# Single replacements in a minibinder against a thioredoxin-like fold protein

The target is a thioredoxin-like fold domain-containing protein from Gammaproteobacteria.

Target sequence: MKITLVKKIKLDGSHCKKCEEVQQKLEATGQIDLIDEVLIADERDPSSQGMEIASLFNVDRAPFFLVERDGEAPEIHTVYFKFVKEVLNQKTREEDESKEILNDNPDLDFL

Starting binder sequence: NIEEAIEKLKKIAKGEYSAKESEAIFEEILESINLDDEDQLRKILAAVSVLPEKLKKTFAPLLWRAARKRSKEERAIINSEAKKLLN

All structures and outcomes described here are computational predictions, and none has been checked by experiment.

## Trial 1: T58M

T58M, in helix 4 of the binder, is predicted to improve binding. Threonine rests against target E72, whereas methionine also reaches G71 in the same loop. Elsewhere, binder K54 gains a hydrogen bond to the target G71 backbone, and binder K83 engages target S55 more closely. The longer, flexible side chain probably seats the helix better against the loop. The replacement is carried forward.

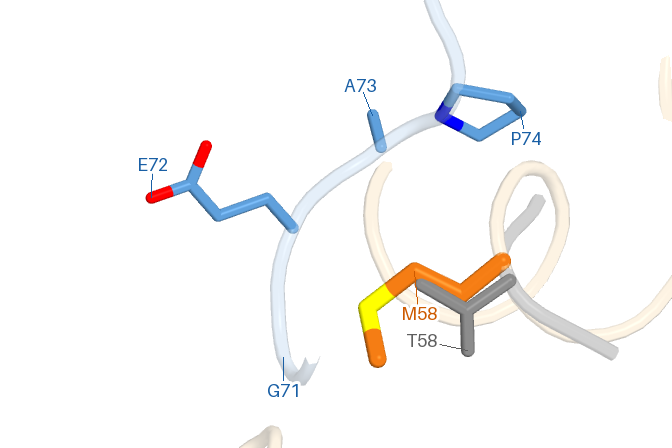
T58M beside target G71, E72, A73 and P74, with the old side chain in gray, the new one in orange and target residues in blue. Throughout, dashed lines are the polar contacts of just the one model drawn; some don't hold up in repeat predictions, and the text doesn't count them.

## Trial 2: L86F

In helix 5, L86F is expected to hurt relative to the best design so far. Leucine lies against target L56 and F57, while phenylalanine only grazes L56. The rigid ring seems to fit this hydrophobic patch less well, and new contacts made by binder K54 and P61 do not compensate. L86 stays.

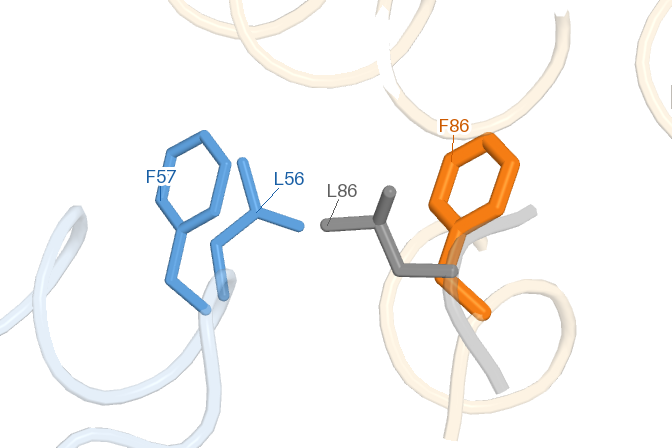
L86F with target L56 and F57.

## Trial 3: K72Y

K72Y, in helix 5, leaves predicted binding essentially unchanged. Tyrosine keeps the lysine's contact with target S47 and extends to P46, while binder K83 loses a hydrogen bond to target S55. Covering more of this surface brings no evident net benefit, and the replacement is not kept.

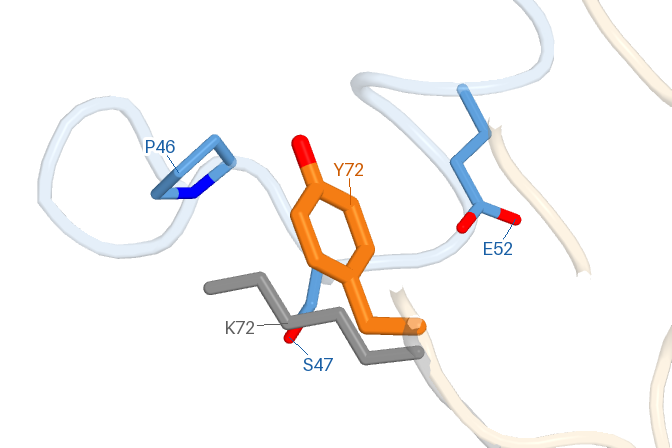
K72Y near target P46, S47 and E52.

## Trial 4: K72M

K72M is expected to make little difference. Methionine touches the target loop at S47, just as lysine does, which suggests that the positive charge matters little here. The binder retains K72.

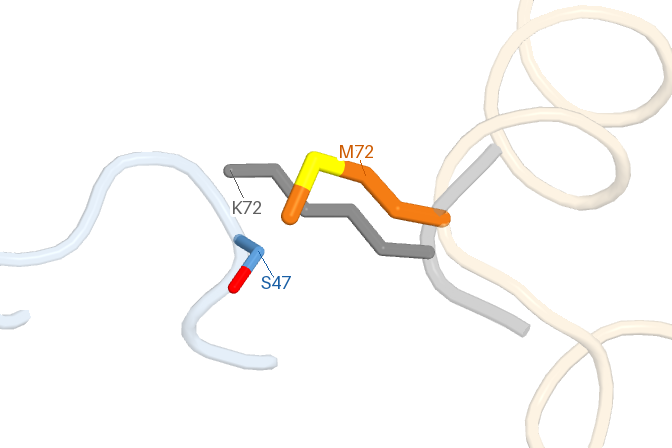
K72M next to target S47.

## Trial 5: W64F

W64F, in helix 4, is predicted to impair binding severely. Tryptophan sits against the hydrophobic target residues L39, I53 and L56 and donates a hydrogen bond to E52. Phenylalanine is smaller and has no donor, and either difference could matter, but the variant cannot be placed reliably on the target, so its contacts are unknown. W64 is retained.

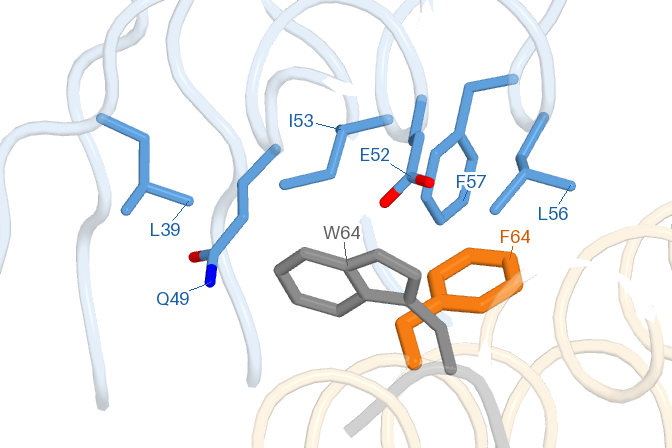
W64F among target L39, Q49, E52, I53, L56 and F57.

## Trial 6: K20V

Predicted binding is about the same with K20V, in helix 2. Lysine leans on target D70, whereas the shorter valine merely brushes D70 and G71. Despite their opposite charges, binder K20 and target D70 form no salt bridge in the best design so far, which may be why the lysine is dispensable. The replacement is set aside.

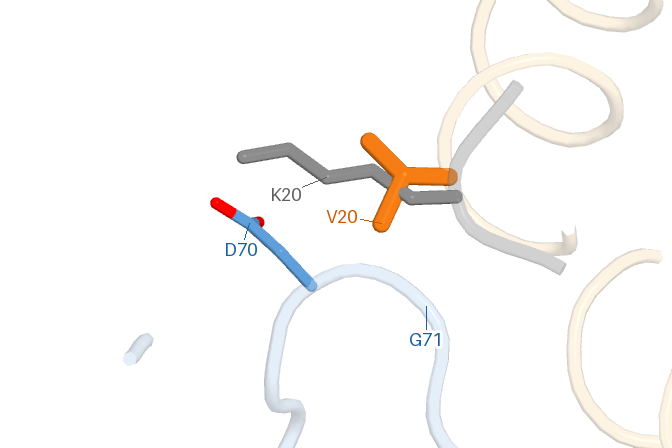
K20V beside target D70 and G71.

## Trial 7: M58F

M58F is expected to hurt substantially. Like methionine, phenylalanine contacts target G71 and E72, but the surrounding interface changes. Binder K54 loses its hydrogen bond to the target G71 backbone, and binder K20 and K57 part from target D70 and A73, respectively. The bulky ring may disturb the fit along this loop by more than new contacts at binder P61 and R68 can offset. M58 stays.

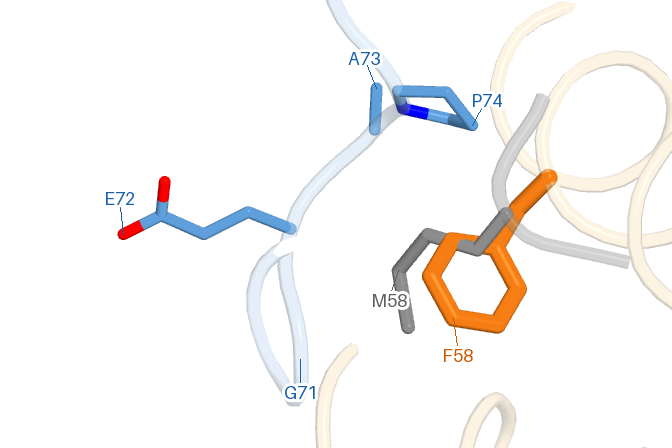
M58F with target G71, E72, A73 and P74.

## Trial 8: K57E

K57E, in helix 4, is expected to help. Both side chains rest on target A73, and binder K54 gains a contact with target E72. These small differences do not clearly explain the outcome, and the glutamate forms no salt bridge with the target. K57E joins T58M in the best design so far.

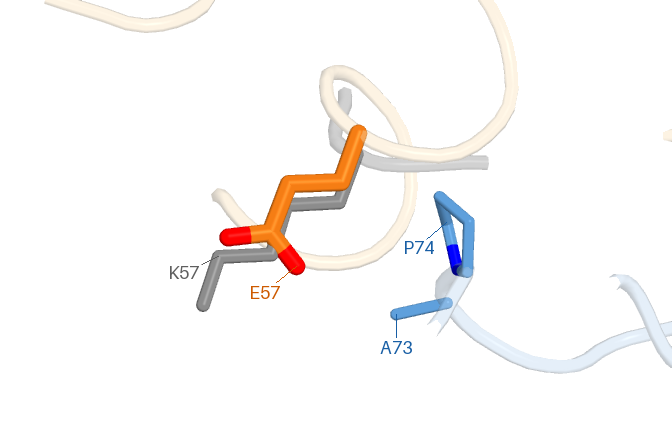
K57E next to target A73 and P74.

## Trial 9: R65I

In helix 4, R65I is predicted to impair binding greatly. Arginine forms a salt bridge with target E68 and lies against target K2, despite their like charges. The isoleucine variant has no dependable modelled arrangement. A plausible inference is that losing the salt bridge and the arginine's reach costs more than relieving the repulsion gains. R65 is kept.

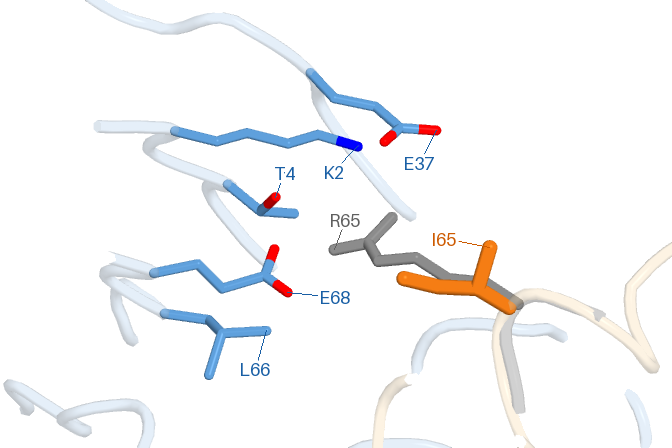
R65I near target K2, T4, E37, L66 and E68.

## Trial 10: W64F

W64F, now made in the design carrying E57, is again expected to hurt badly. This time the contacts can be read: phenylalanine touches target L39, I53 and L56, as tryptophan does, along with Q49 and E52, but the hydrogen bond to E52 is gone. Hydrophobic contact from a smaller ring therefore appears insufficient. The replacement is discarded.

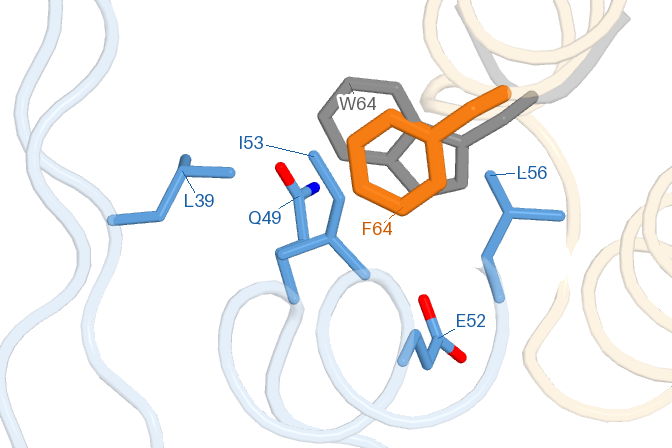
W64F with target L39, Q49, E52, I53 and L56.

## Trial 11: W64H

W64H is predicted to impair binding sharply. No trustworthy model of the complex emerges. Histidine could in principle donate a hydrogen bond to target E52, but its small, polar ring is probably a poor substitute for tryptophan against target L39, I53 and L56. W64 remains.

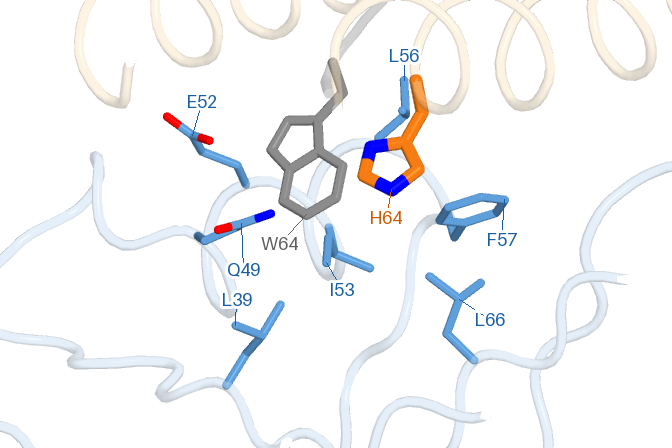
W64H among target L39, Q49, E52, I53, L56, F57 and L66.

## Trial 12: R75T

R75T, in helix 5, is expected to hurt a great deal. Arginine hydrogen-bonds to the target S47 backbone and forms a salt bridge with target E52. Threonine is uncharged and presumably too short to link these sites, although the variant's position on the target is too uncertain to confirm this. R75 stays.

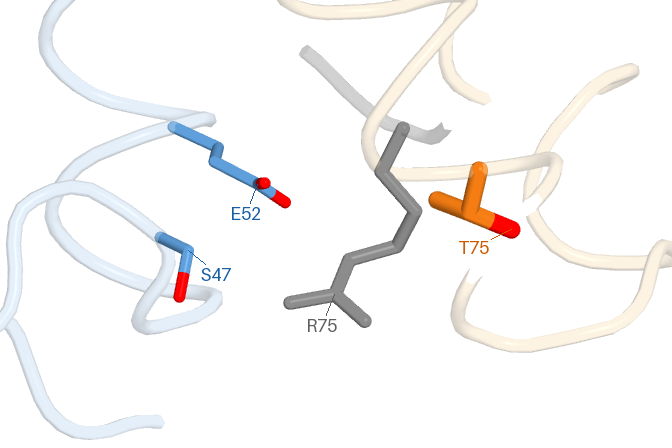
R75T beside target S47 and E52.

## Trial 13: M58T

Restoring the starting residue with M58T is predicted to impair binding severely. Methionine covers target G71 and E72, and with threonine the binder no longer settles into a reliable placement. This agrees with trial 1 and suggests that the longer side chain remains important alongside binder E57. M58 is retained.

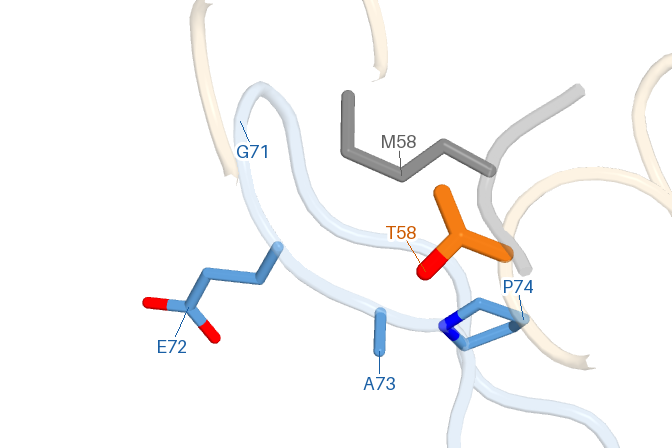
M58T near target G71, E72, A73 and P74.

## Trial 14: K54M

K54M, in helix 4, is expected to hurt. Lysine donates a hydrogen bond to the target G71 backbone and lies along E72, whereas methionine touches target A73 instead. Losing a donor, and a positive charge beside an acidic loop, is the likely cost. The binder keeps K54.

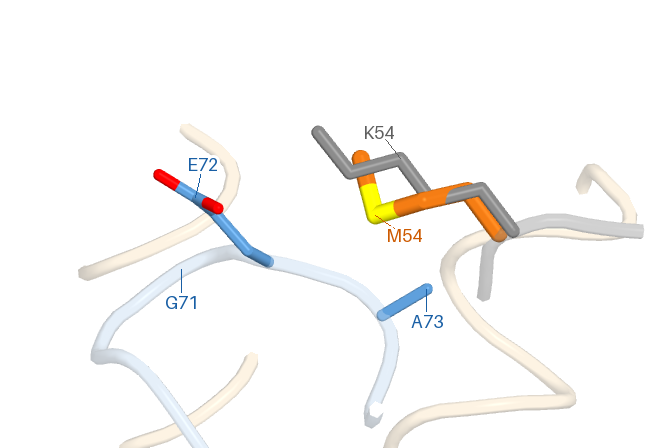
K54M with target G71, E72 and A73.

## Trial 15: P61L

In helix 4, P61L is predicted to improve binding. In the best design so far, proline contacts target F57; leucine keeps that contact and also reaches target L66, E68 and P74. It probably fills this largely hydrophobic site more fully, and it is generally better suited to a helix than proline. Nearby, binder K54, E57 and W64 gain contacts with target A73, P74 and Q49, respectively, while binder R65 stops resting on target K2. The replacement is carried forward.

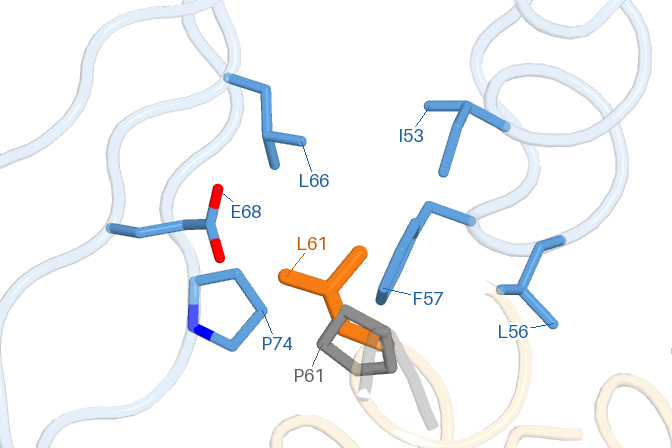
P61L among target I53, L56, F57, L66, E68 and P74.

## Trial 16: W64Y

W64Y is expected neither to help nor to hurt appreciably. Tryptophan now contacts target L39, Q49, E52 and I53 and hydrogen-bonds to E52. Tyrosine lies against target E52, I53 and L56 and bonds to the Q49 backbone instead, while binder R68 and N79 lose their hydrogen bonds to target Q49 and E52. A large aromatic side chain with a donor seems able to stand in for tryptophan, although tyrosine, unlike phenylalanine and histidine, is tested with binder L61 present. W64 stays.

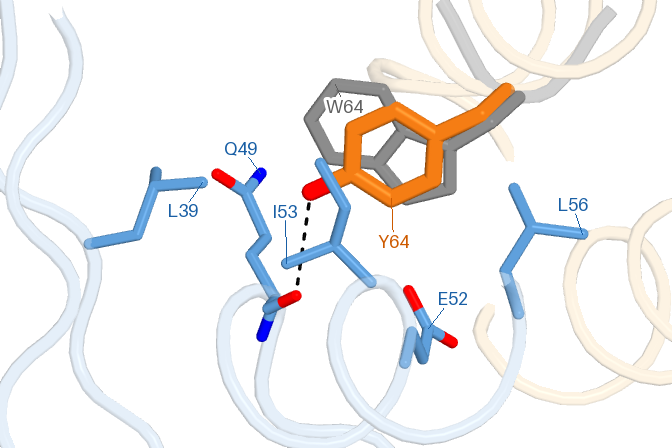
W64Y beside target L39, Q49, E52, I53 and L56.

## Trial 17: K83Q

With K83Q, in helix 5, predicted binding hardly moves. Glutamine preserves the hydrogen bond to the target S55 backbone, loses the one to its side chain and adds a contact with target L56. A neutral donor apparently serves about as well as a charged one. The replacement is not adopted.

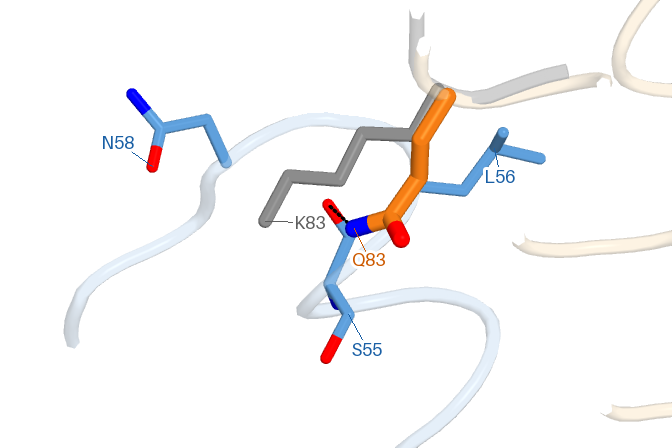
K83Q near target S55, L56 and N58.

## Trial 18: W64R

W64R is predicted to impair binding strongly. Arginine forms a salt bridge with target E52 and still touches I53, but it gives up the tryptophan's contacts with target L39 and Q49. Charge pairing seems unable to replace a broad aromatic face on this partly hydrophobic surface. W64 is kept.

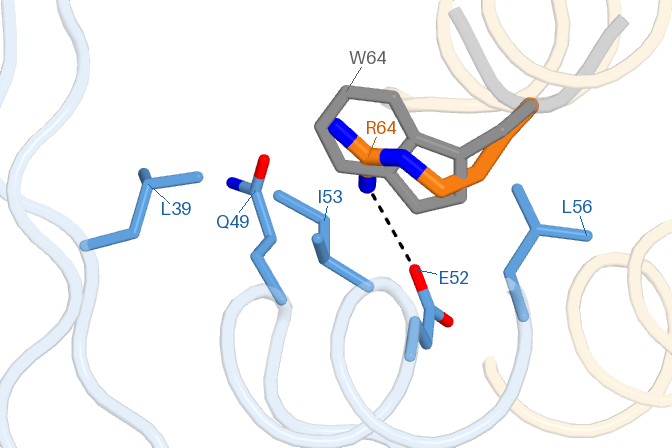
W64R with target L39, Q49, E52, I53 and L56.

## Final design: K57E+T58M+P61L

The best design overall carries K57E+T58M+P61L, all in helix 4. Together these replacements are predicted to improve binding greatly over the start, and the interface is modelled with confidence.

Final binder sequence: NIEEAIEKLKKIAKGEYSAKESEAIFEEILESINLDDEDQLRKILAAVSVLPEKLKEMFALLLWRAARKRSKEERAIINSEAKKLLN

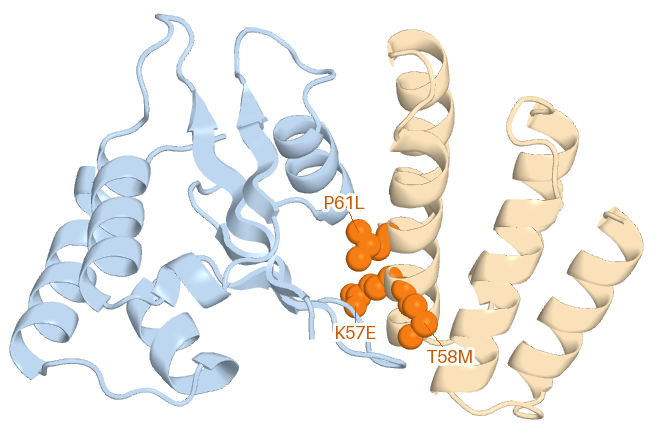
The whole final complex, with the target in pale blue, the binder in pale orange and the side chains of K57E+T58M+P61L as orange spheres.

## What the predictions favor against this target

The predictions favor an interface carried by binder helices 4 and 5. Position 64 calls for a large aromatic side chain that can donate a hydrogen bond near target Q49, E52 and I53: tryptophan, or tyrosine at least when L61 is present. Leucine at 61 suits the site formed by target F57, L66 and P74, and leucine at 86 suits target L56 and F57. Along the target loop from G71 to P74, the preferred binder residues are a flexible methionine at 58, lysine at 54 and, for unclear reasons, glutamate at 57. Arginines at 65 and 75 supply salt bridges to target E68 and E52, respectively.

Binder positions 20, 72 and 83 tolerate the replacements tried, without predicted gain. The changes to avoid, because they are expected to hurt, are phenylalanine, histidine or arginine at 64, threonine or phenylalanine at 58, phenylalanine at 86, methionine at 54, and short, uncharged side chains in place of R65 or R75.